The target is a bacterial nucleotidyltransferase domain-containing protein.

Target sequence: MEREEVIREACGVIRRHLPATEFKVFLFGSWAKHTAEPASDIDLAVLGPKALDDMLLLRLQEEIAAIPTLRRIDVVDLHRTDERFRQEVLSHGQPL

Starting nanobody, numbered sequentially rather than by an antibody scheme: EVQLVESGGGLVQAGGSLRLSCVASGITDSLRGAAWYRQPPGNERDWVATIYKDYIDYADSVKGRFTVSRDNAKNTLYLQMNSLEPEDTATYYCWDIKRAIWGQGTLVTVSS

Modelled complex:
Amino acid sequence: MEREEVIREACGVIRRHLPATEFKVFLFGSWAKHTAEPASDIDLAVLGPKALDDMLLLRLQEEIAAIPTLRRIDVVDLHRTDERFRQEVLSHGQPL
Amino acid sequence: EVQLVESGGGLVQAGGSLRLSCVASGITDSLRGAAWYRQPPGNERDWVATIYKDYIDYADSVKGRFTVSRDNAKNTLYLQMNSLEPEDTATYYCWDIKRAIWGQGTLVTVSS
């Protein structure tokens, strides 16, 4: 499964739980200016009106872990990070 | 299930150094993203440092004096604290960004 296909699958999982009218999703983790290297892990961030419920976040992470790939996929709730990290993702992350 | 345990706190004179550790147990993957926070006596928790893969950042008050690092083989996060000041006195907590869990804290007291 190609990296872009895995990203699309993971975003689909997120959107089943988190409607686009209320939640933004970002691809981040590439702090170099760019690269689409196929072996890279996938880091996704979500930002909604408030922090996600703990059980919802756990369920989301479990469903993403079921995607058939050897790539590590992490989902981070930006409400659960410090402000500087959040602003870095909002400024340089790729909206999905 | 998943637990974070901080250690390495203690009493140190101003100008001294300490190295804090945060060991993650019960996880099947490495500790990828974590942060250090501290709670001075009678105050709220303040952010100290964040590490996420290659991303590292520090609060202005500790930049240049504190260094965060990670040993993936041991699932351990470190905070090297140099040039300690009395204002650094606090309980230091480890925070797992992905799992949104806190450690129990380790007390650092810096005497003048």

All structures here were computed, not measured, so every effect on binding is a prediction.

## Trial 1: S30G, Y58F, A100L

From what the model said, S30G, Y58F and A100L together likely had little effect on binding, and the starting design was kept. In CDR3, L100 extended alanine's contact with target R80 to target D54 and L57. In CDR2, F58 retained the hydrogen bond to the target's R84 backbone or side chain through a main-chain link that needed no tyrosine hydroxyl. In CDR1, G30 lost its backbone hydrogen bond to target R72, while binder D29 gained one.

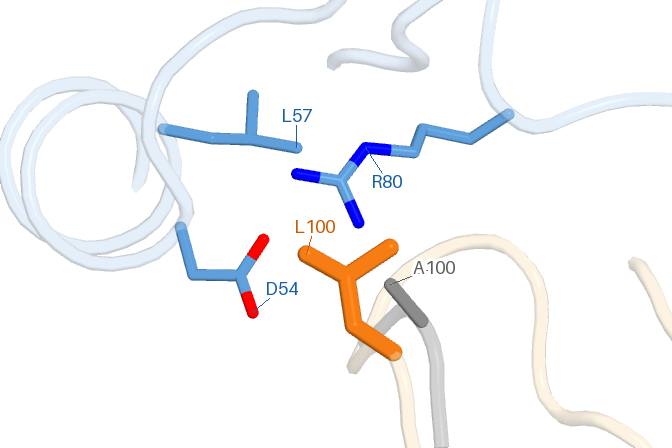
A100L beside target D54, L57 and R80, with the old side chain gray, the new one orange and target residues blue. Here and below, any dashes link polar atoms that lie close in one sampled model; some don't hold up in repeat predictions, and the text doesn't count them.

## Trial 2: D57S

For the binder carrying D57S, predicted association was disfavored relative to the best design so far. Serine could not replace this CDR2 aspartate's salt bridge to target R84. Binder D60 also lost its bridge to R84, and binder W47 its hydrogen bond to target D82, suggesting that D57 helped organize the whole patch.

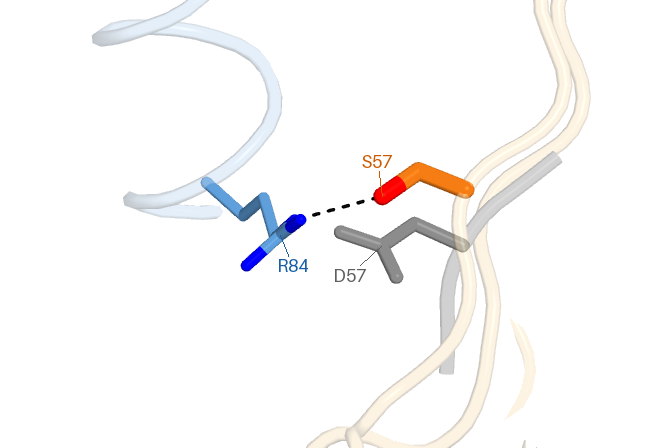
D57S beside target R84.

## Trial 3: T50N

The model said T50N greatly weakened the interface. This CDR2 threonine had hydrogen-bonded to target D82, and the variant could not be placed reliably. Asparagine can also donate hydrogen bonds, so polarity alone was apparently insufficient.

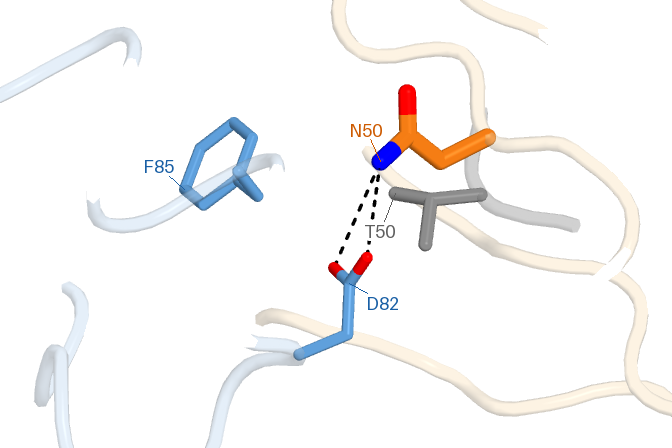
T50N near target D82 and F85.

## Trial 4: R32Q, T50L, A100L

With R32Q, T50L and A100L, the binder was predicted to grip far worse, and its placement was uncertain. Glutamine removed the CDR1 charge that had paired with target D41, D43 and D74, while L50 removed the hydroxyl bonded to target D82. Either loss could have mattered, but no substitution was isolated.

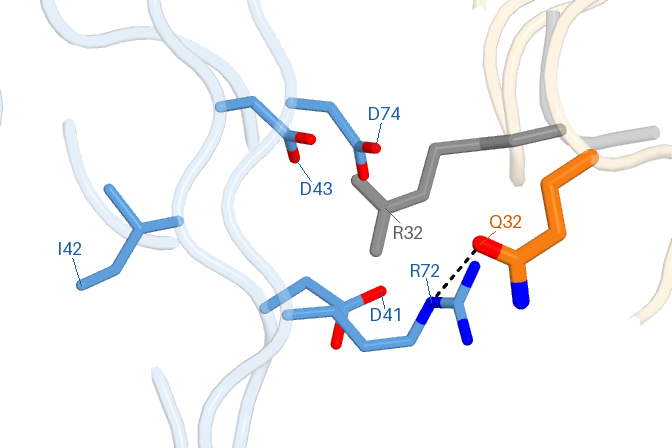
R32Q near target D41, D43, R72 and D74.

## Trial 5: Y55E

Once Y55E was in the sequence, predicted affinity was much lower, with no dependable binding geometry. The CDR2 tyrosine had rested against target W31, F85 and E88. Glutamate probably failed by both removing an aromatic surface and bringing negative charge toward E88.

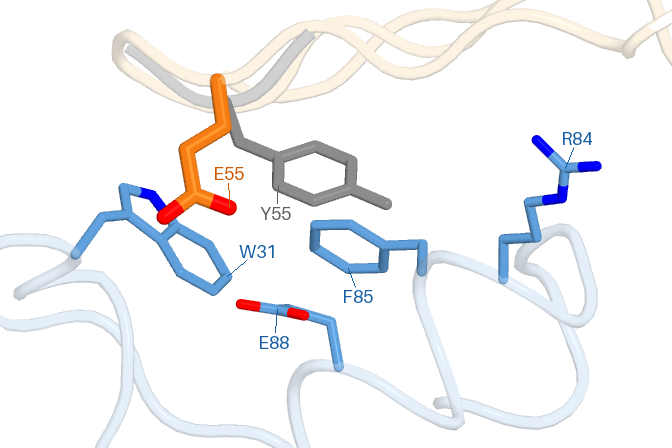
Y55E laid onto the earlier design's pose, near target W31, R84, F85 and E88.

## Trial 6: T50V

T50V was a large predicted regression from the best design so far, leaving no credible docked arrangement. Valine nearly matches threonine's shape but cannot hydrogen-bond to target D82. Together with T50N, this suggested that the site needed both threonine's compactness and its hydroxyl.

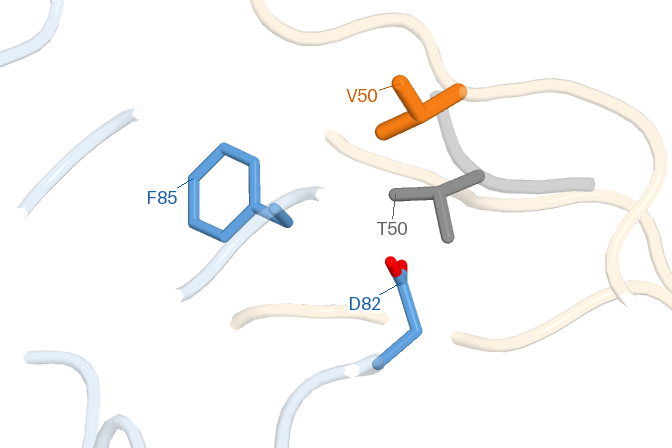
T50V near target D82 and F85.

## Trial 7: I97K

According to the model, I97K likely diminished binding sharply, and the complex was poorly defined. The CDR3 isoleucine had lain against target V76. Burying a charge on that nonpolar surface was plausibly too costly.

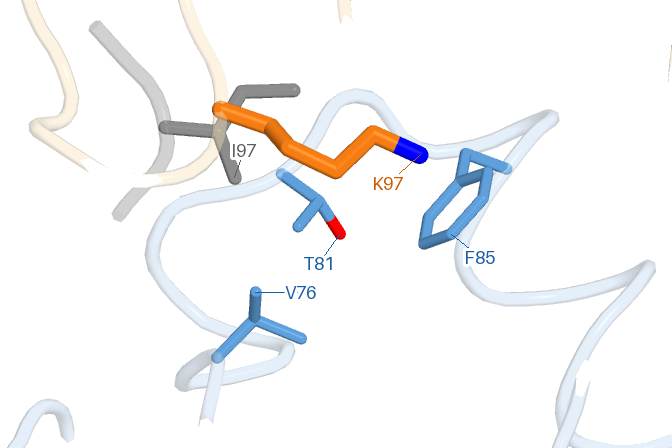
I97K near target V76, T81 and F85.

## Trial 8: Y52N, Y58L, K98F

With Y52N, Y58L and K98F, modeled association was strongly disfavored, and no trustworthy complex emerged. In CDR2, Y52 had contacted target F28, V76 and F85 and hydrogen-bonded to target D43, while Y58 had made its backbone bond with target R84. In CDR3, K98 had formed a salt bridge with target D74. Losing the ring at 52 was a plausible cause, though the effects could not be separated.

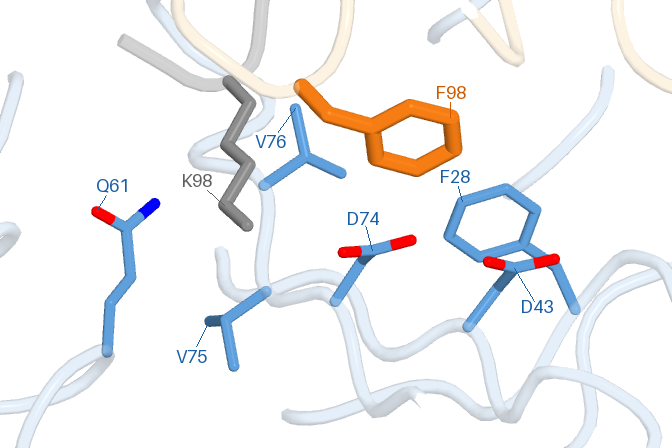
K98F near target F28, D43, Q61, D74 and V76.

## Trial 9: D29W, I97L, K98S

The model said D29W, I97L and K98S severely weakened the interface. W29 gave up the salt bridge to target R72 and found no lasting replacement. S98 kept the backbone hydrogen bond to target Q61 but lost both packing and charge pairing with target D74. L97 shifted from target V76 to T81 and F85. The losses at 29 and 98 may have added up.

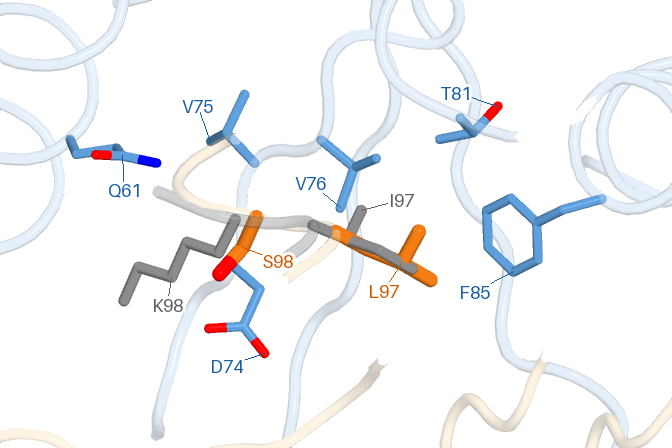
K98S and I97L near target Q61, D74, V76, T81 and F85.

## Trial 10: I97M

With I97M, the binder was predicted to grip better, and this became the best design so far. Methionine traded contact with target V76 for T81 and F85, which its flexible, uncharged chain probably suited. Leucine had reached the same residues in trial 9, but the accompanying substitutions prevented a fair comparison.

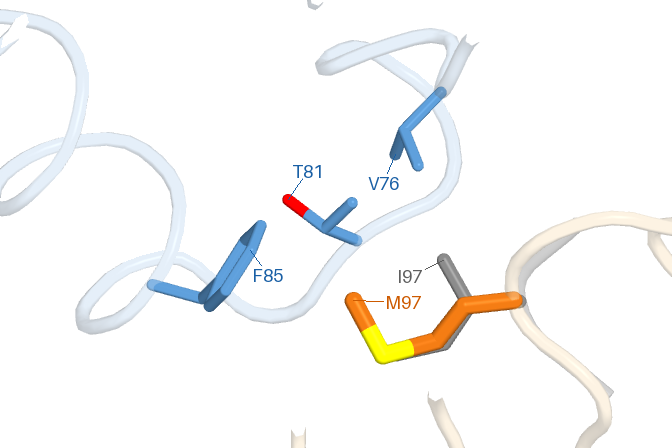
I97M near target V76, T81 and F85.

## Trial 11: Y52H

Once Y52H was added, predicted affinity was higher, and the substitution was carried forward. Histidine kept contact with target F28, D43 and F85, gave up V76 and the hydrogen bond to D43, and gained packing and a backbone hydrogen bond with target W31. The smaller ring may have let the binder settle differently: its T50 now touched target F85 and its Y37 bonded to the target D82 backbone, although M97 left target T81.

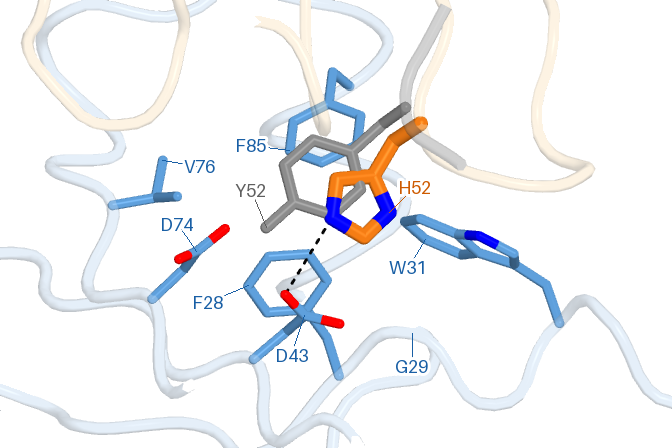
Y52H among target F28, W31, D43, V76 and F85.

## Trial 12: D54E, Y55W, K98R

D54E, Y55W and K98R brought essentially no predicted change from the best design so far and were not kept. In CDR2, binder position 54 moved from target A32 to W31, and W55 preserved tyrosine's contacts while adding target R84. R98 kept the salt bridge to target D74 but sat near the like-charged target R72. Each substitution conserved charge or aromatic character, which may explain the tolerance.

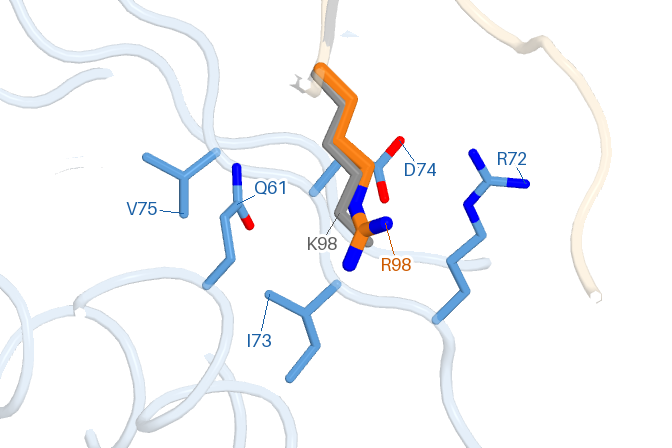
K98R near target Q61, R72 and D74.

## Trial 13: A100L

From what the model said, A100L alone likely diminished binding. Leucine again reached target D54 and L57 as well as R80, while binder Y37 lost its bond to the target D82 backbone. That loss may have contributed, but it also occurred in trial 12 without a net penalty, so the contacts did not fully explain the result.

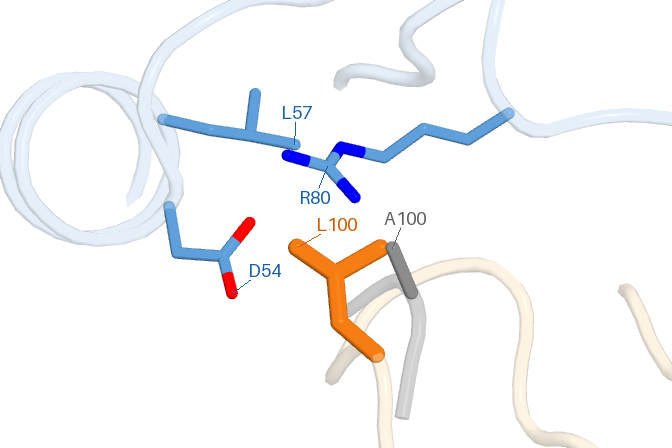
A100L beside target D54, L57 and R80.

## Trial 14: G33L

For the binder carrying G33L, predicted association was heavily disfavored. The CDR1 glycine had made no persistent target contact, whereas leucine reached target V76. However, binder R32 lost its salt bridge to target D43, T50 left target F85, and H52 lost its backbone bond with target W31. The added bulk probably displaced its neighbors.

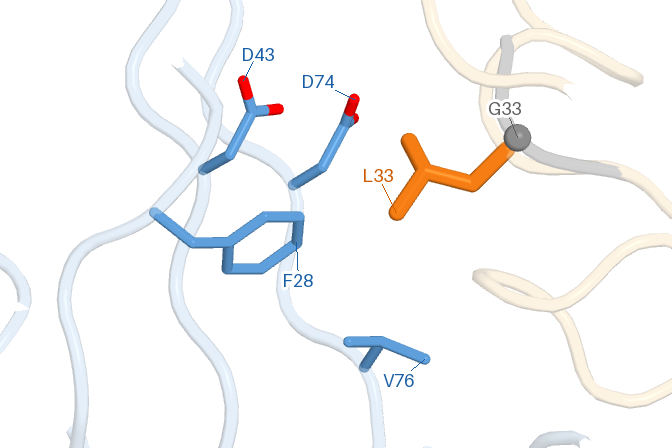
G33L near target F28, D43, D74 and V76.

## Trial 15: D54S, K98I, A100L

The model said D54S, K98I and A100L strengthened the interface, making this the best design so far. Binder S54 left target A32 and only grazed W31. I98 surrendered the salt bridge to target D74 but kept packing there, along with the backbone bond to target Q61. L100 contacted target D54, L57 and R80. Elsewhere, binder W95 regained a hydrogen bond to the target R80 backbone, while R32 lost its bridges to target D41 and D43. Since A100L alone had been unfavorable, the gain presumably depended on one or both of the other substitutions.

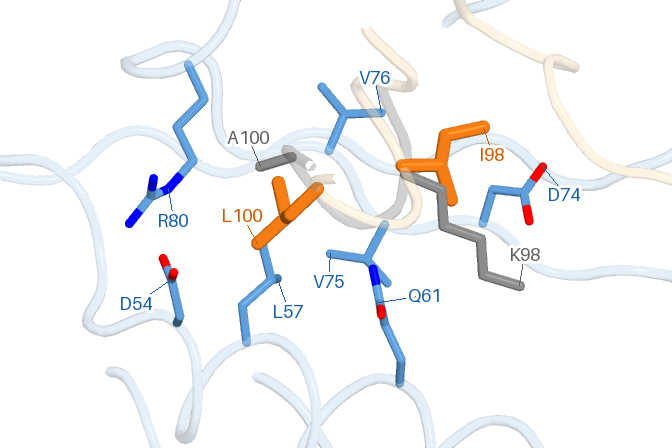
K98I and A100L near target D54, L57, Q61, D74 and R80.

## Trial 16: D29Y, T50R, L100W

With D29Y, T50R and L100W, the binder was predicted to grip much worse. Y29 lost the salt bridge to target R72. R50 formed one with target D82, but binder W47 lost its hydrogen bond there, and H52 its bonds to target W31. W100 left target D54 and reached L52 and D77. Crowding by arginine was one possible cause, though none was isolated.

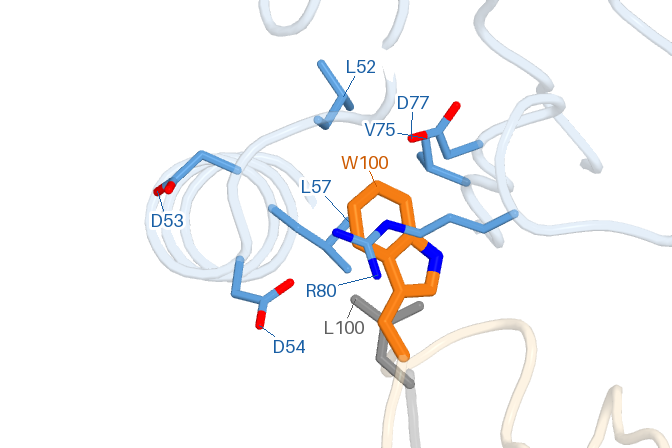
L100W near target L52, D54, L57, D77 and R80.

## What the target favors

The best design overall came from trial 15 and carried Y52H, D54S, I97M, K98I and A100L. It was predicted to bind far better than the start, with a confidently modeled interface.

Final sequence: EVQLVESGGGLVQAGGSLRLSCVASGITDSLRGAAWYRQPPGNERDWVATIHKSYIDYADSVKGRFTVSRDNAKNTLYLQMNSLEPEDTATYYCWDMIRLIWGQGTLVTVSS

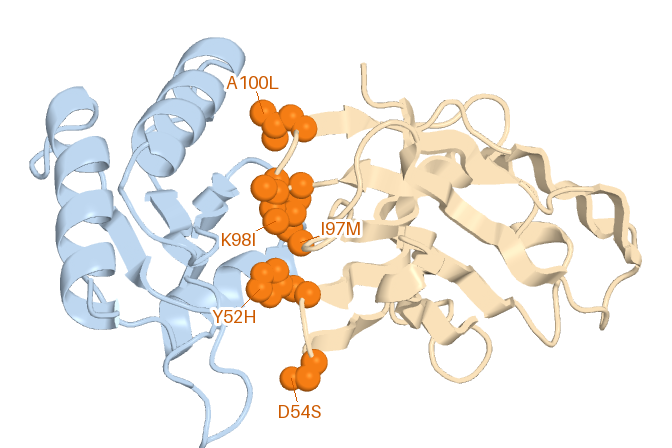
The final complex, with the target pale blue, the binder pale orange and side chains that differ from the start as orange spheres.

The predictions favored binder rings at 52 and 55 against the target's F28, W31 and F85 surface, with histidine preferred over tyrosine at 52 and an uncharged methionine at 97 beside F85. They favored threonine at binder 50 for target D82, supported by W47, and aspartate at 57 for target R84, supported by D60. Binder D29 and R32 kept salt bridges to target R72 and D74, respectively, and were replaced only in unfavorable combinations. Position 98 did not need a charge, and L100 appeared in an improvement only alongside S54 and I98.

The predictions argued against replacing T50, removing the charge at 57, putting glutamate at 55 or lysine at 97, and adding bulk at G33. Extra contacts alone did not reliably improve predicted binding.